Researcher: The target is a PLAT domain-containing protein from Bacillota: MSAILPQINDQFYFIDKLVVIVKVFLNFQLAKVRYILSVETFIVDINVLKLDADYSSSISIKLLGVEGS

The starting antibody Fv is: VH: QVQLVQSGGEVKKPGASVKVSCKASGYTFTDYFFSWVRQAPGQGLEWMGWIFSDPGYKKYAQKVQGRVSMTIDTHTSTANMELRSLRSDDTAVYYCAKSIDREDDYYYSDVMKVWGQGTTVTVSS VL: DVVMTQSPLSLPVTLGQPASISCRSSQSLPELIAYISRSWFQQRPGQSPRRLIYKVSNLDSGVPDRFSGSGSGTDFTLKISRVEAEDVGVYYCMQVVPGSITFGGGTKVEIK

The two are predicted to dock like this:
Amino acid sequence: MSAILPQINDQFYFIDKLVVIVKVFLNFQLAKVRYILSVETFIVDINVLKLDADYSSSISIKLLGVEGS
Amino acid sequence: QVQLVQSGGEVKKPGASVKVSCKASGYTFTDYFFSWVRQAPGQGLEWMGWIFSDPGYKKYAQKVQGRVSMTIDTHTSTANMELRSLRSDDTAVYYCAKSIDREDDYYYSDVMKVWGQGTTVTVSS
Amino acid sequence: DVVMTQSPLSLPVTLGQPASISCRSSQSLPELIAYISRSWFQQRPGQSPRRLIYKVSNLDSGVPDRFSGSGSGTDFTLKISRVEAEDVGVYYCMQVVPGSITFGGGTKVEIK
């Protein structure tokens, strides 16, 4: 279990972008979040929220047009 | 005030499928869970699964995994549970139950506040 | 798998006397998770279950104050200070373990 216990208005990274916590469904390990400056909300698994950006899904690899193996 | 009305009772043969519906009326919320619980004659309550209103987060109890499907039609506020490959030990009263959204619940811990009237499913040859 | 053990299974009680029902979870949970995850339900004869208590000790609206809940660690308890005839039925404890729900086996309360 992650040591993170998200609270309303906390900021975390969802993959490579910051989101703000809007609502927490702790019994089901879900959170409602929004990107900074957006009003649109969406639901995520709390366990995918991080304190640091995650670029390991290789968005930069696709942007460069190079696939490393 | 939220009320849940379930579809009527059914008699099925082994190997068939059954679909139980559960319609919510009254105040509706955007973030809610439907849970399904069954109770065999003379037995206790057995949780079958839950489904969240938006984009279909769900979890099924291991005992029924592979035979059960749960959906929500958010336009009609109706939850559906289908149980396939019925066996005689699936004979039970099937309940739906819905959470409510509580502003005073910081970590939204509400489960199964509102219950339907139950749907009797009898599986016999 | 989490097991919820209720005791007693059958509880005959004299009208006006107290009753106590206990529930033990086979899984230890962090204090906050244990607190928010535990509820008590009542099922009167011929009726759907009704939630009595959520978050271990909070009465649902419309539930008489003769009902109370408490608990710590793996154990939690439902008490009825003075049993009334309308309290006849089966009582179930329940715990949400992240993503799953488990009921206790039930306690049948009846007037002797």

How does it sit?

Modeller: Every structure and binding outcome here is computed, not measured. H: and L: mark the antibody's heavy and light chains, numbered sequentially; unprefixed residues are the target's. CDR-H1 and CDR-H2 cover Phe25, Phe28, Leu30 and Ile43. CDR-H3 runs along Leu5 to Ile8 and Lys23 to Phe28, while the light chain meets Leu5, Leu26, Asn27 and Gln29.

Researcher: Is predicted binding up, down or flat after H:D31Y and H:D101W?

Modeller: Down, with no reliable pose. H:Asp31 in CDR-H1 pairs with Lys23 and Lys32, and H:Asp101 in CDR-H3 with Lys23. Uncharged aromatics cannot replace those salt bridges.

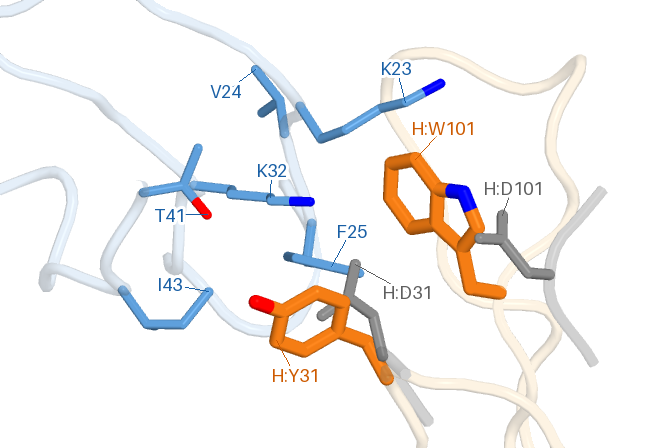
H:D31Y and H:D101W near Lys23 and Lys32, with old side chains gray, new ones orange and target residues blue. These views use one predicted model apiece and draw its polar contacts as dashes; the description keeps to bonds found in a majority of the models.

Researcher: After H:D101E and H:S109K, how well should it bind?

Modeller: Probably less well, and the pose is uncertain. Glutamate keeps the charge but reaches farther, and lysine may crowd the spot where H:Ser109's backbone hydrogen-bonds to Asn27.

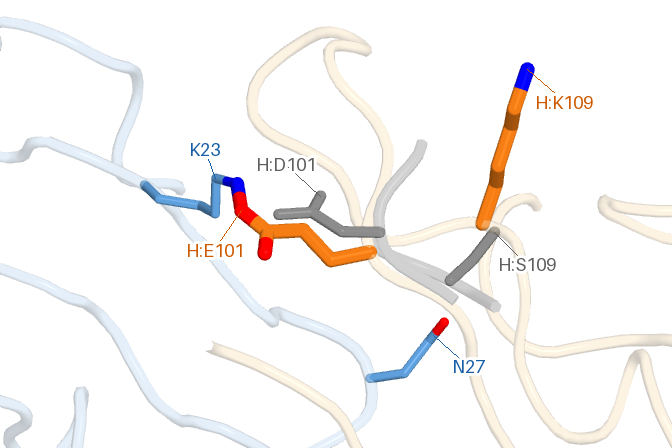
H:D101E and H:S109K with Lys23 and Asn27.

Researcher: Do L:I36H and L:G99S affect binding at all?

Modeller: Yes, they are predicted to strengthen it. In CDR-L1, L:His36 keeps isoleucine's Leu26 contact and backbone hydrogen bond to Asn27. In CDR-L3, L:Ser99 reaches Phe28, where glycine only grazed Asn27. Either could be responsible, and this candidate becomes the running best.

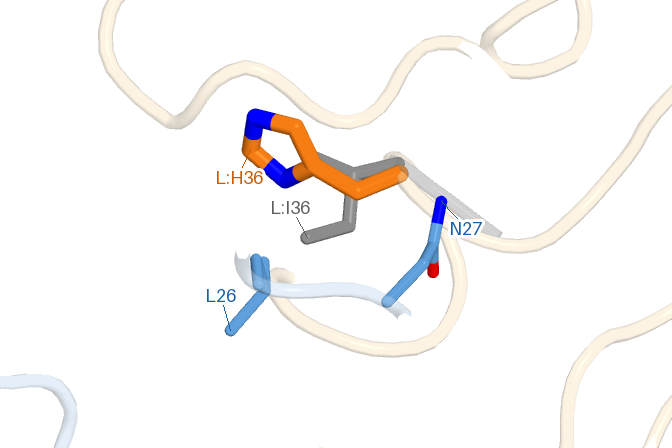
L:I36H beside Leu26 and Asn27, with the old binder overlaid on the new pose.

Researcher: Do H:D54L, L:H36S and L:V96S make it a weaker binder?

Modeller: Yes, far weaker in the prediction. H:Leu54 in CDR-H2 gains packing against Ile43, and L:Ser96 in CDR-L3 adds a hydrogen bond to Asn27. But L:Ser36 hardly reaches Leu26 or Asn27, which may outweigh both gains.

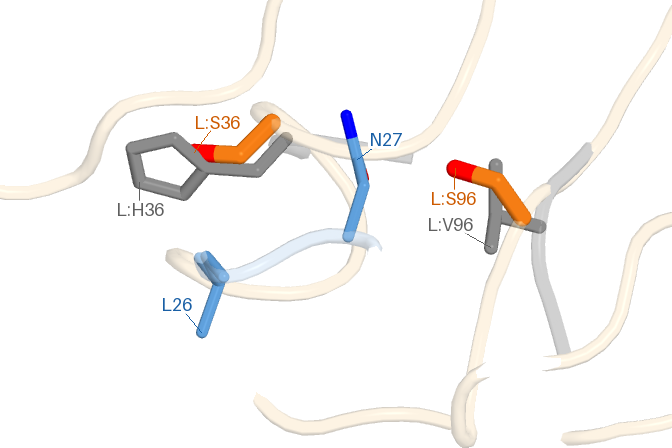
L:H36S and L:V96S beside Leu26 and Asn27.

Researcher: Which way does binding go with H:W50Y, H:Y106W and L:S99D?

Modeller: Down, the model says, and the pose shifts. H:Tyr50 in CDR-H2 still meets Phe28, but L:Asp99 loses it. H:Trp106 gives up tyrosine's hold on Gln7 and Ile8, perhaps because its ring is too large.

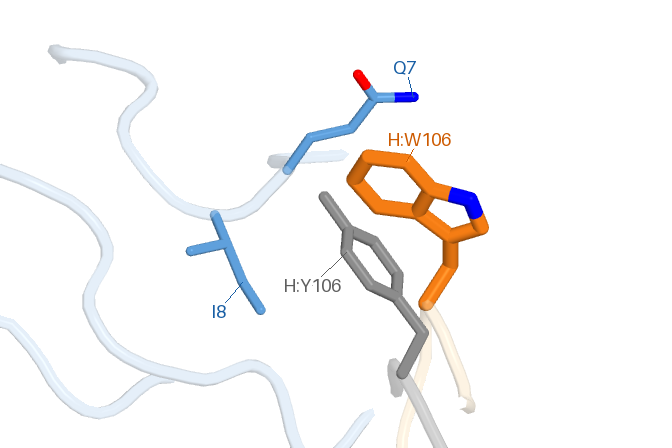
H:Y106W with Gln7 and Ile8.

Researcher: How well should it bind after H:Y107R and L:V96I?

Modeller: Probably less well. H:Tyr107 lies against Leu5, Val24 and Leu26, a greasy patch that charged arginine only skims. L:Ile96 touches Asn27 just as valine does.

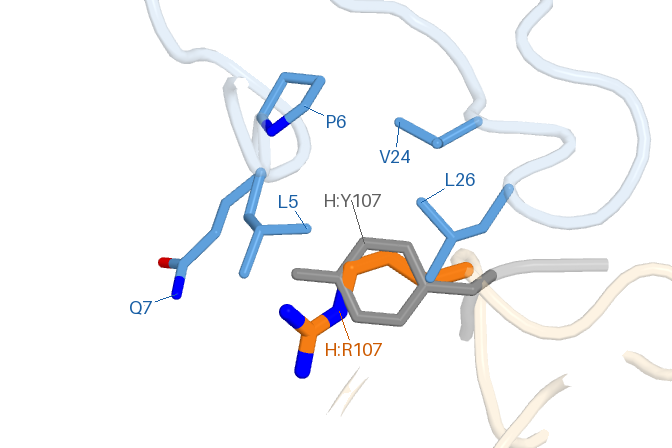
H:Y107R near Leu5, Val24 and Leu26.

Researcher: Do H:Y108E and L:S99R do anything to binding?

Modeller: Not really, they are predicted to be neutral. H:Glu108 keeps tyrosine's contacts with Lys23 and Phe25 and adds backbone hydrogen bonds, while L:Arg99 gains Gln29 and a salt bridge to Asp45. Losses elsewhere, including H:Asp31's bridge to Lys23, may offset this. Neither substitution is kept.

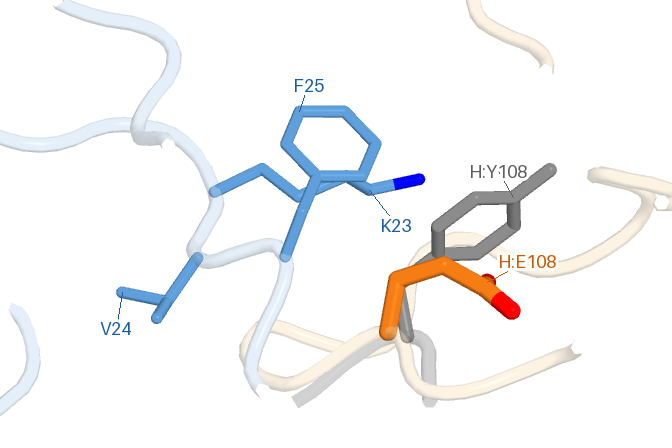
H:Y108E beside Lys23, Val24 and Phe25.

Researcher: Is it weaker with H:D31W, L:P98L and L:S99M?

Modeller: Yes, it is predicted to be weaker. In a shifted pose, L:Leu98 finds Val66 and L:Met99 lies against Phe28 and Gln29. H:Trp31, however, has no stable contact, so both of aspartate's salt bridges go.

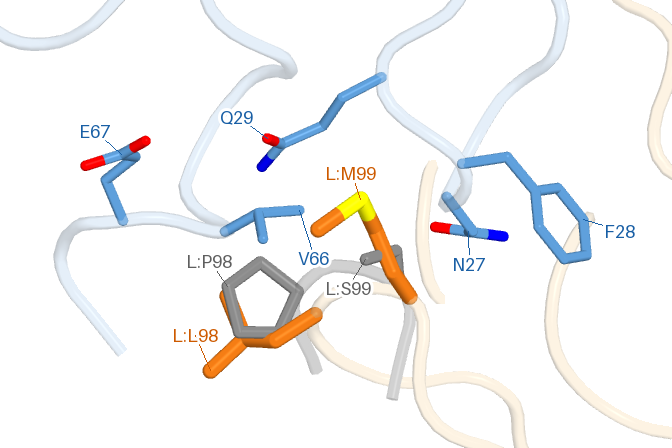
L:P98L and L:S99M near Phe28, Gln29 and Val66.

Researcher: Up, down or flat after H:F33R and L:S37D?

Modeller: Sharply down in the prediction, with no trustworthy pose. H:Phe33 in CDR-H1 nestles among Phe25, Phe28 and Leu30, where burying a charge is likely costly. Aspartate adds another charge in CDR-L1, where L:Ser37 brushes Asn27.

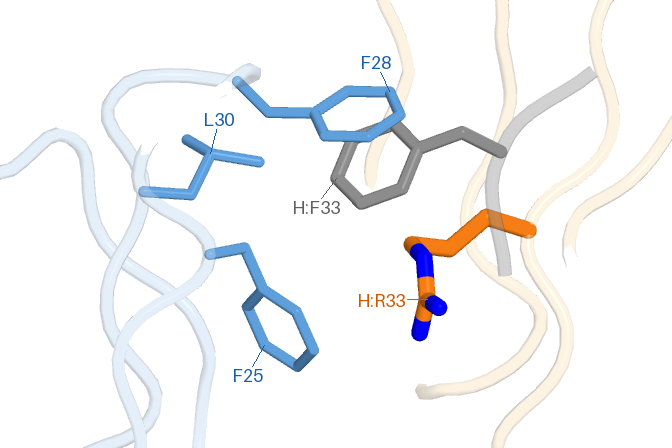
H:F33R with Phe25, Phe28 and Leu30.

Researcher: After H:Y107H and L:S37N, how well should it bind?

Modeller: Probably much less well. H:His107 hydrogen-bonds to Pro6 and Gln7, and L:Asn37 to Asn27, but position 107 loses Leu5 and Leu26. As with arginine, polar groups seem a poor trade for hydrophobic cover.

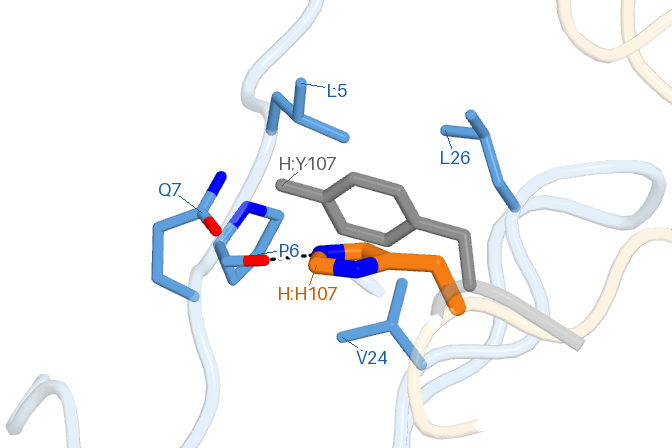
H:Y107H near Leu5, Pro6, Gln7 and Leu26.

Researcher: Do H:F33R, H:Y57L and L:S99H change binding?

Modeller: Yes, they are predicted to weaken it greatly, leaving the pose unresolved. Leucine removes the CDR-H2 ring covering Leu30 and Ile43, and histidine adds bulk beside Phe28. H:Arg33 recurs in a large drop, making it a suspect, though it never appears alone.

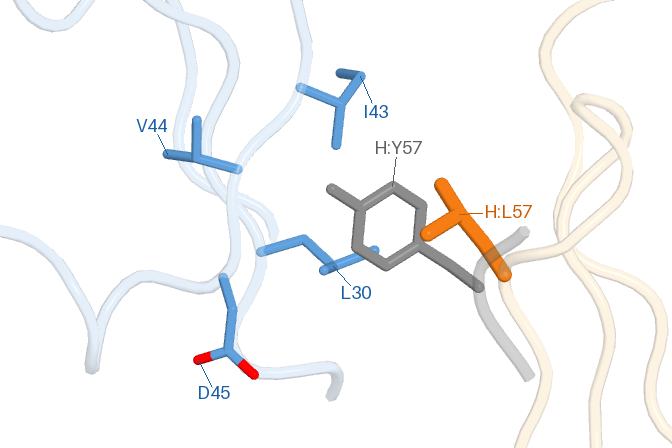
H:Y57L near Leu30 and Ile43, with the variant overlaid on the earlier pose.

Researcher: Do H:D31E and L:S37L weaken it?

Modeller: Yes, according to the prediction. The pose moves, L:Leu37 meets Leu64, and the longer H:Glu31 bridges Lys32 but not Lys23. Charge alone may not be enough here.

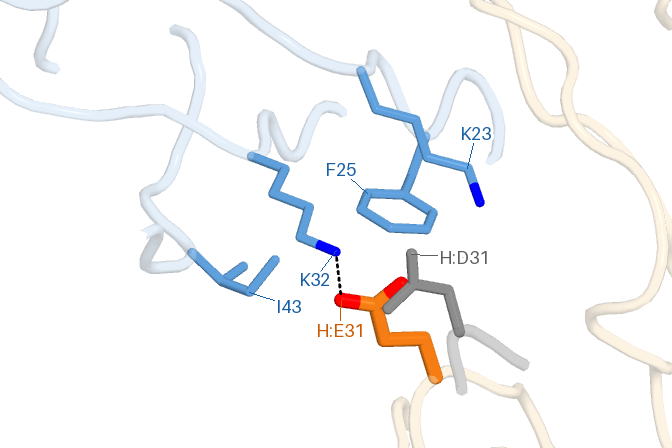
H:D31E with Lys23, Phe25 and Lys32.

Researcher: Where does binding go after H:D31T and L:H36L?

Modeller: Far down in the model, with no dependable pose. Threonine cannot form aspartate's salt bridges, and leucine replaces the histidine ring beside Leu26. Their effects cannot be separated.

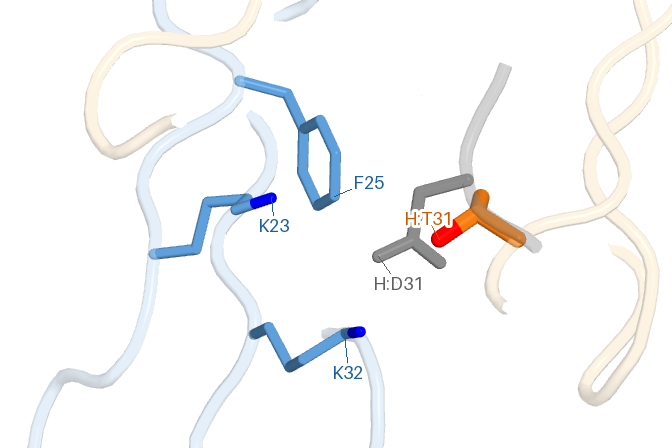
H:D31T near Lys23, Phe25 and Lys32.

Researcher: How well should it bind after H:Y57F, H:Y106F and H:K113A?

Modeller: Probably better. H:Phe57 trades a hydrogen bond to Ile43's backbone for packing against Val44. H:Phe106 loses its bond to Ile8 but spreads across Pro6 to Ile8 and Ile21 to Val24, pairing with Val24's backbone. Shedding the hydroxyl may let that ring settle deeper. Position 113 in CDR-H3 stays clear of the target, and H:Asp101's salt bridge disappears. All three substitutions enter the running best.

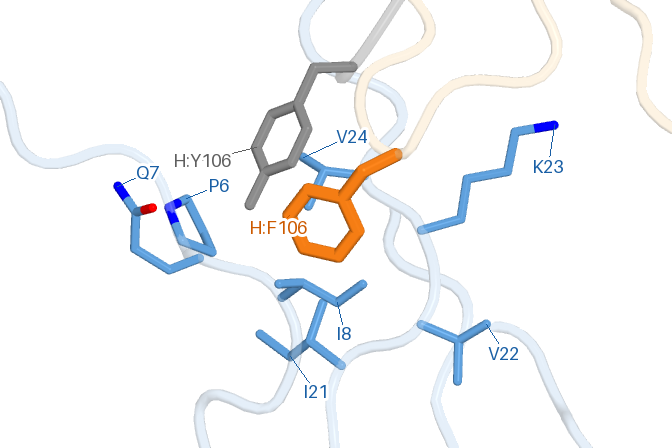
H:Y106F among Pro6 to Ile8 and Ile21 to Val24.

Researcher: Do L:L32F and L:P98G do anything to binding?

Modeller: Yes, they are expected to strengthen it. The broader L:Phe32 in CDR-L1 covers Leu26 as well as Leu5. L:Gly98 gives up most of proline's contact with Gln29, though it may relax the loop. Both join the running best.

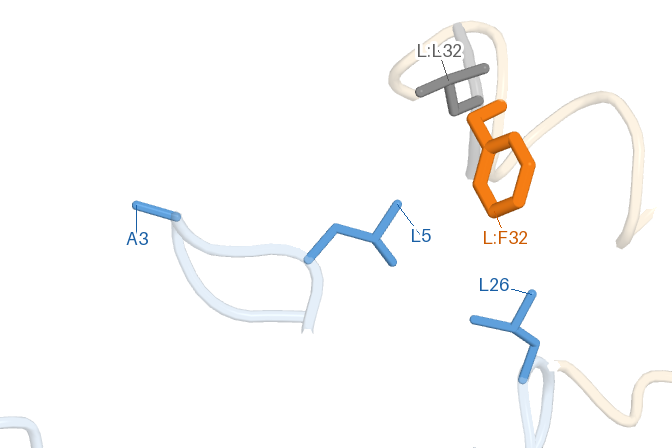
L:L32F near Leu5 and Leu26.

Researcher: Is it a weaker binder with H:F57Y and H:F106N?

Modeller: Yes, much weaker, the prediction says. H:Tyr57 regains its hydrogen bond and loses Val44. Small, polar H:Asn106 only grazes Ile8 and Val24, and that lost packing is the likelier cause.

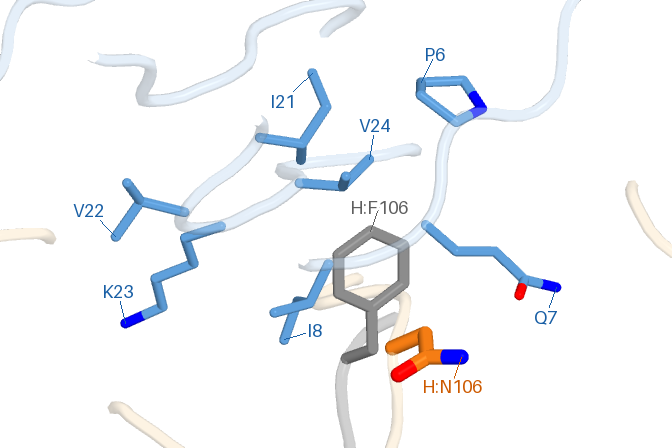
H:F106N near Ile8, Ile21 and Val24.

Researcher: Up, down or flat after L:N58D and L:I101F?

Modeller: Predicted flat. Position 58 in CDR-L2 stays off the target. L:Phe101 in CDR-L3 newly reaches Phe28, with no evident benefit, so the running best stands.

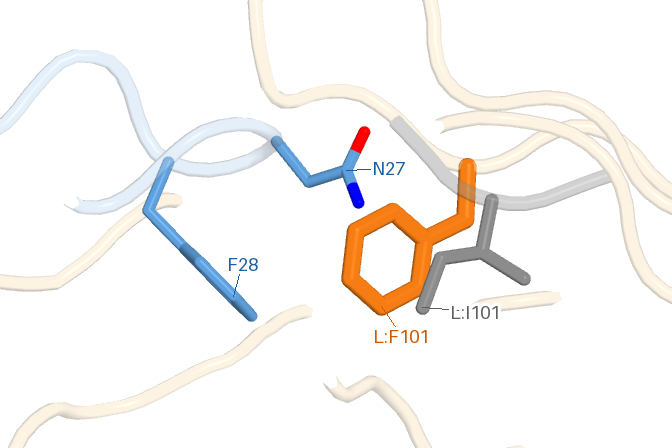
L:I101F beside Asn27 and Phe28.

Researcher: After L:Y35K and L:I101F, how well should it bind?

Modeller: Probably about as well as before, and neither is kept. Position 35 in CDR-L1 makes no lasting contact either way. L:Phe101 again meets Phe28, which may already be covered well enough.

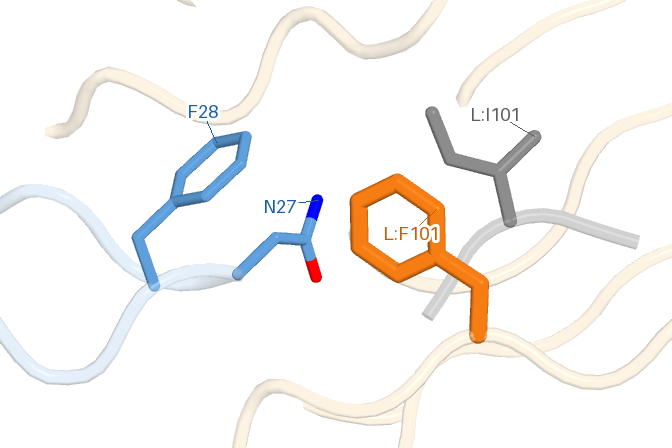
L:I101F with Asn27 and Phe28.

Researcher: Which design is best overall?

Modeller: The one carrying H:Y57F, H:Y106F, H:K113A, L:L32F, L:I36H, L:P98G and L:G99S. It is predicted to bind far better than the start, with moderate confidence in its interface.

Its sequence is: VH: QVQLVQSGGEVKKPGASVKVSCKASGYTFTDYFFSWVRQAPGQGLEWMGWIFSDPGFKKYAQKVQGRVSMTIDTHTSTANMELRSLRSDDTAVYYCAKSIDREDDFYYSDVMAVWGQGTTVTVSS VL: DVVMTQSPLSLPVTLGQPASISCRSSQSLPEFIAYHSRSWFQQRPGQSPRRLIYKVSNLDSGVPDRFSGSGSGTDFTLKISRVEAEDVGVYYCMQVVGSSITFGGGTKVEIK

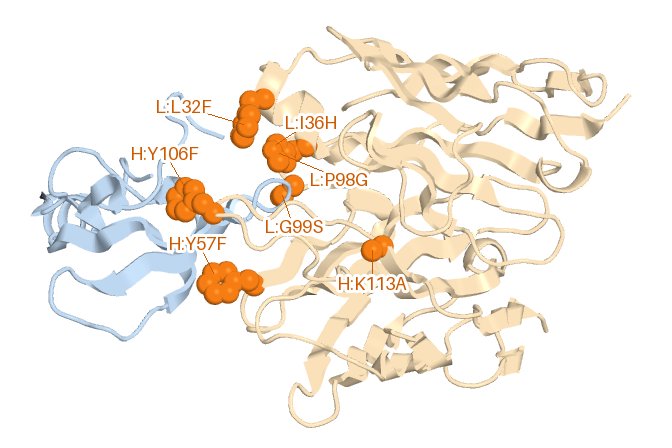
The final complex, with the target pale blue, the binder pale orange and changed side chains as orange spheres.

Researcher: What does this target want from a binder?

Modeller: The predictions favor aromatic rings on its hydrophobic patches: H:Phe33, H:Trp50, H:Phe52 and H:Phe57 over Phe25, Phe28, Leu30 and Ile43; H:Phe106 between Ile8 and Val24; and H:Tyr107 and L:Phe32 over Leu5 and Leu26. They also favor a short acid at H:31 facing Lys23 and Lys32, histidine at L:36, and CDR-H3 backbone pairing with Val24 and Leu26.

Substitutions come in groups, so individual preferences are inferences. Still, the predictions argue against charged or more polar side chains at H:33 and H:107, tryptophan or asparagine at H:106, replacing H:Asp31 or L:Ser37, and buying hydrogen bonds at the cost of hydrophobic packing.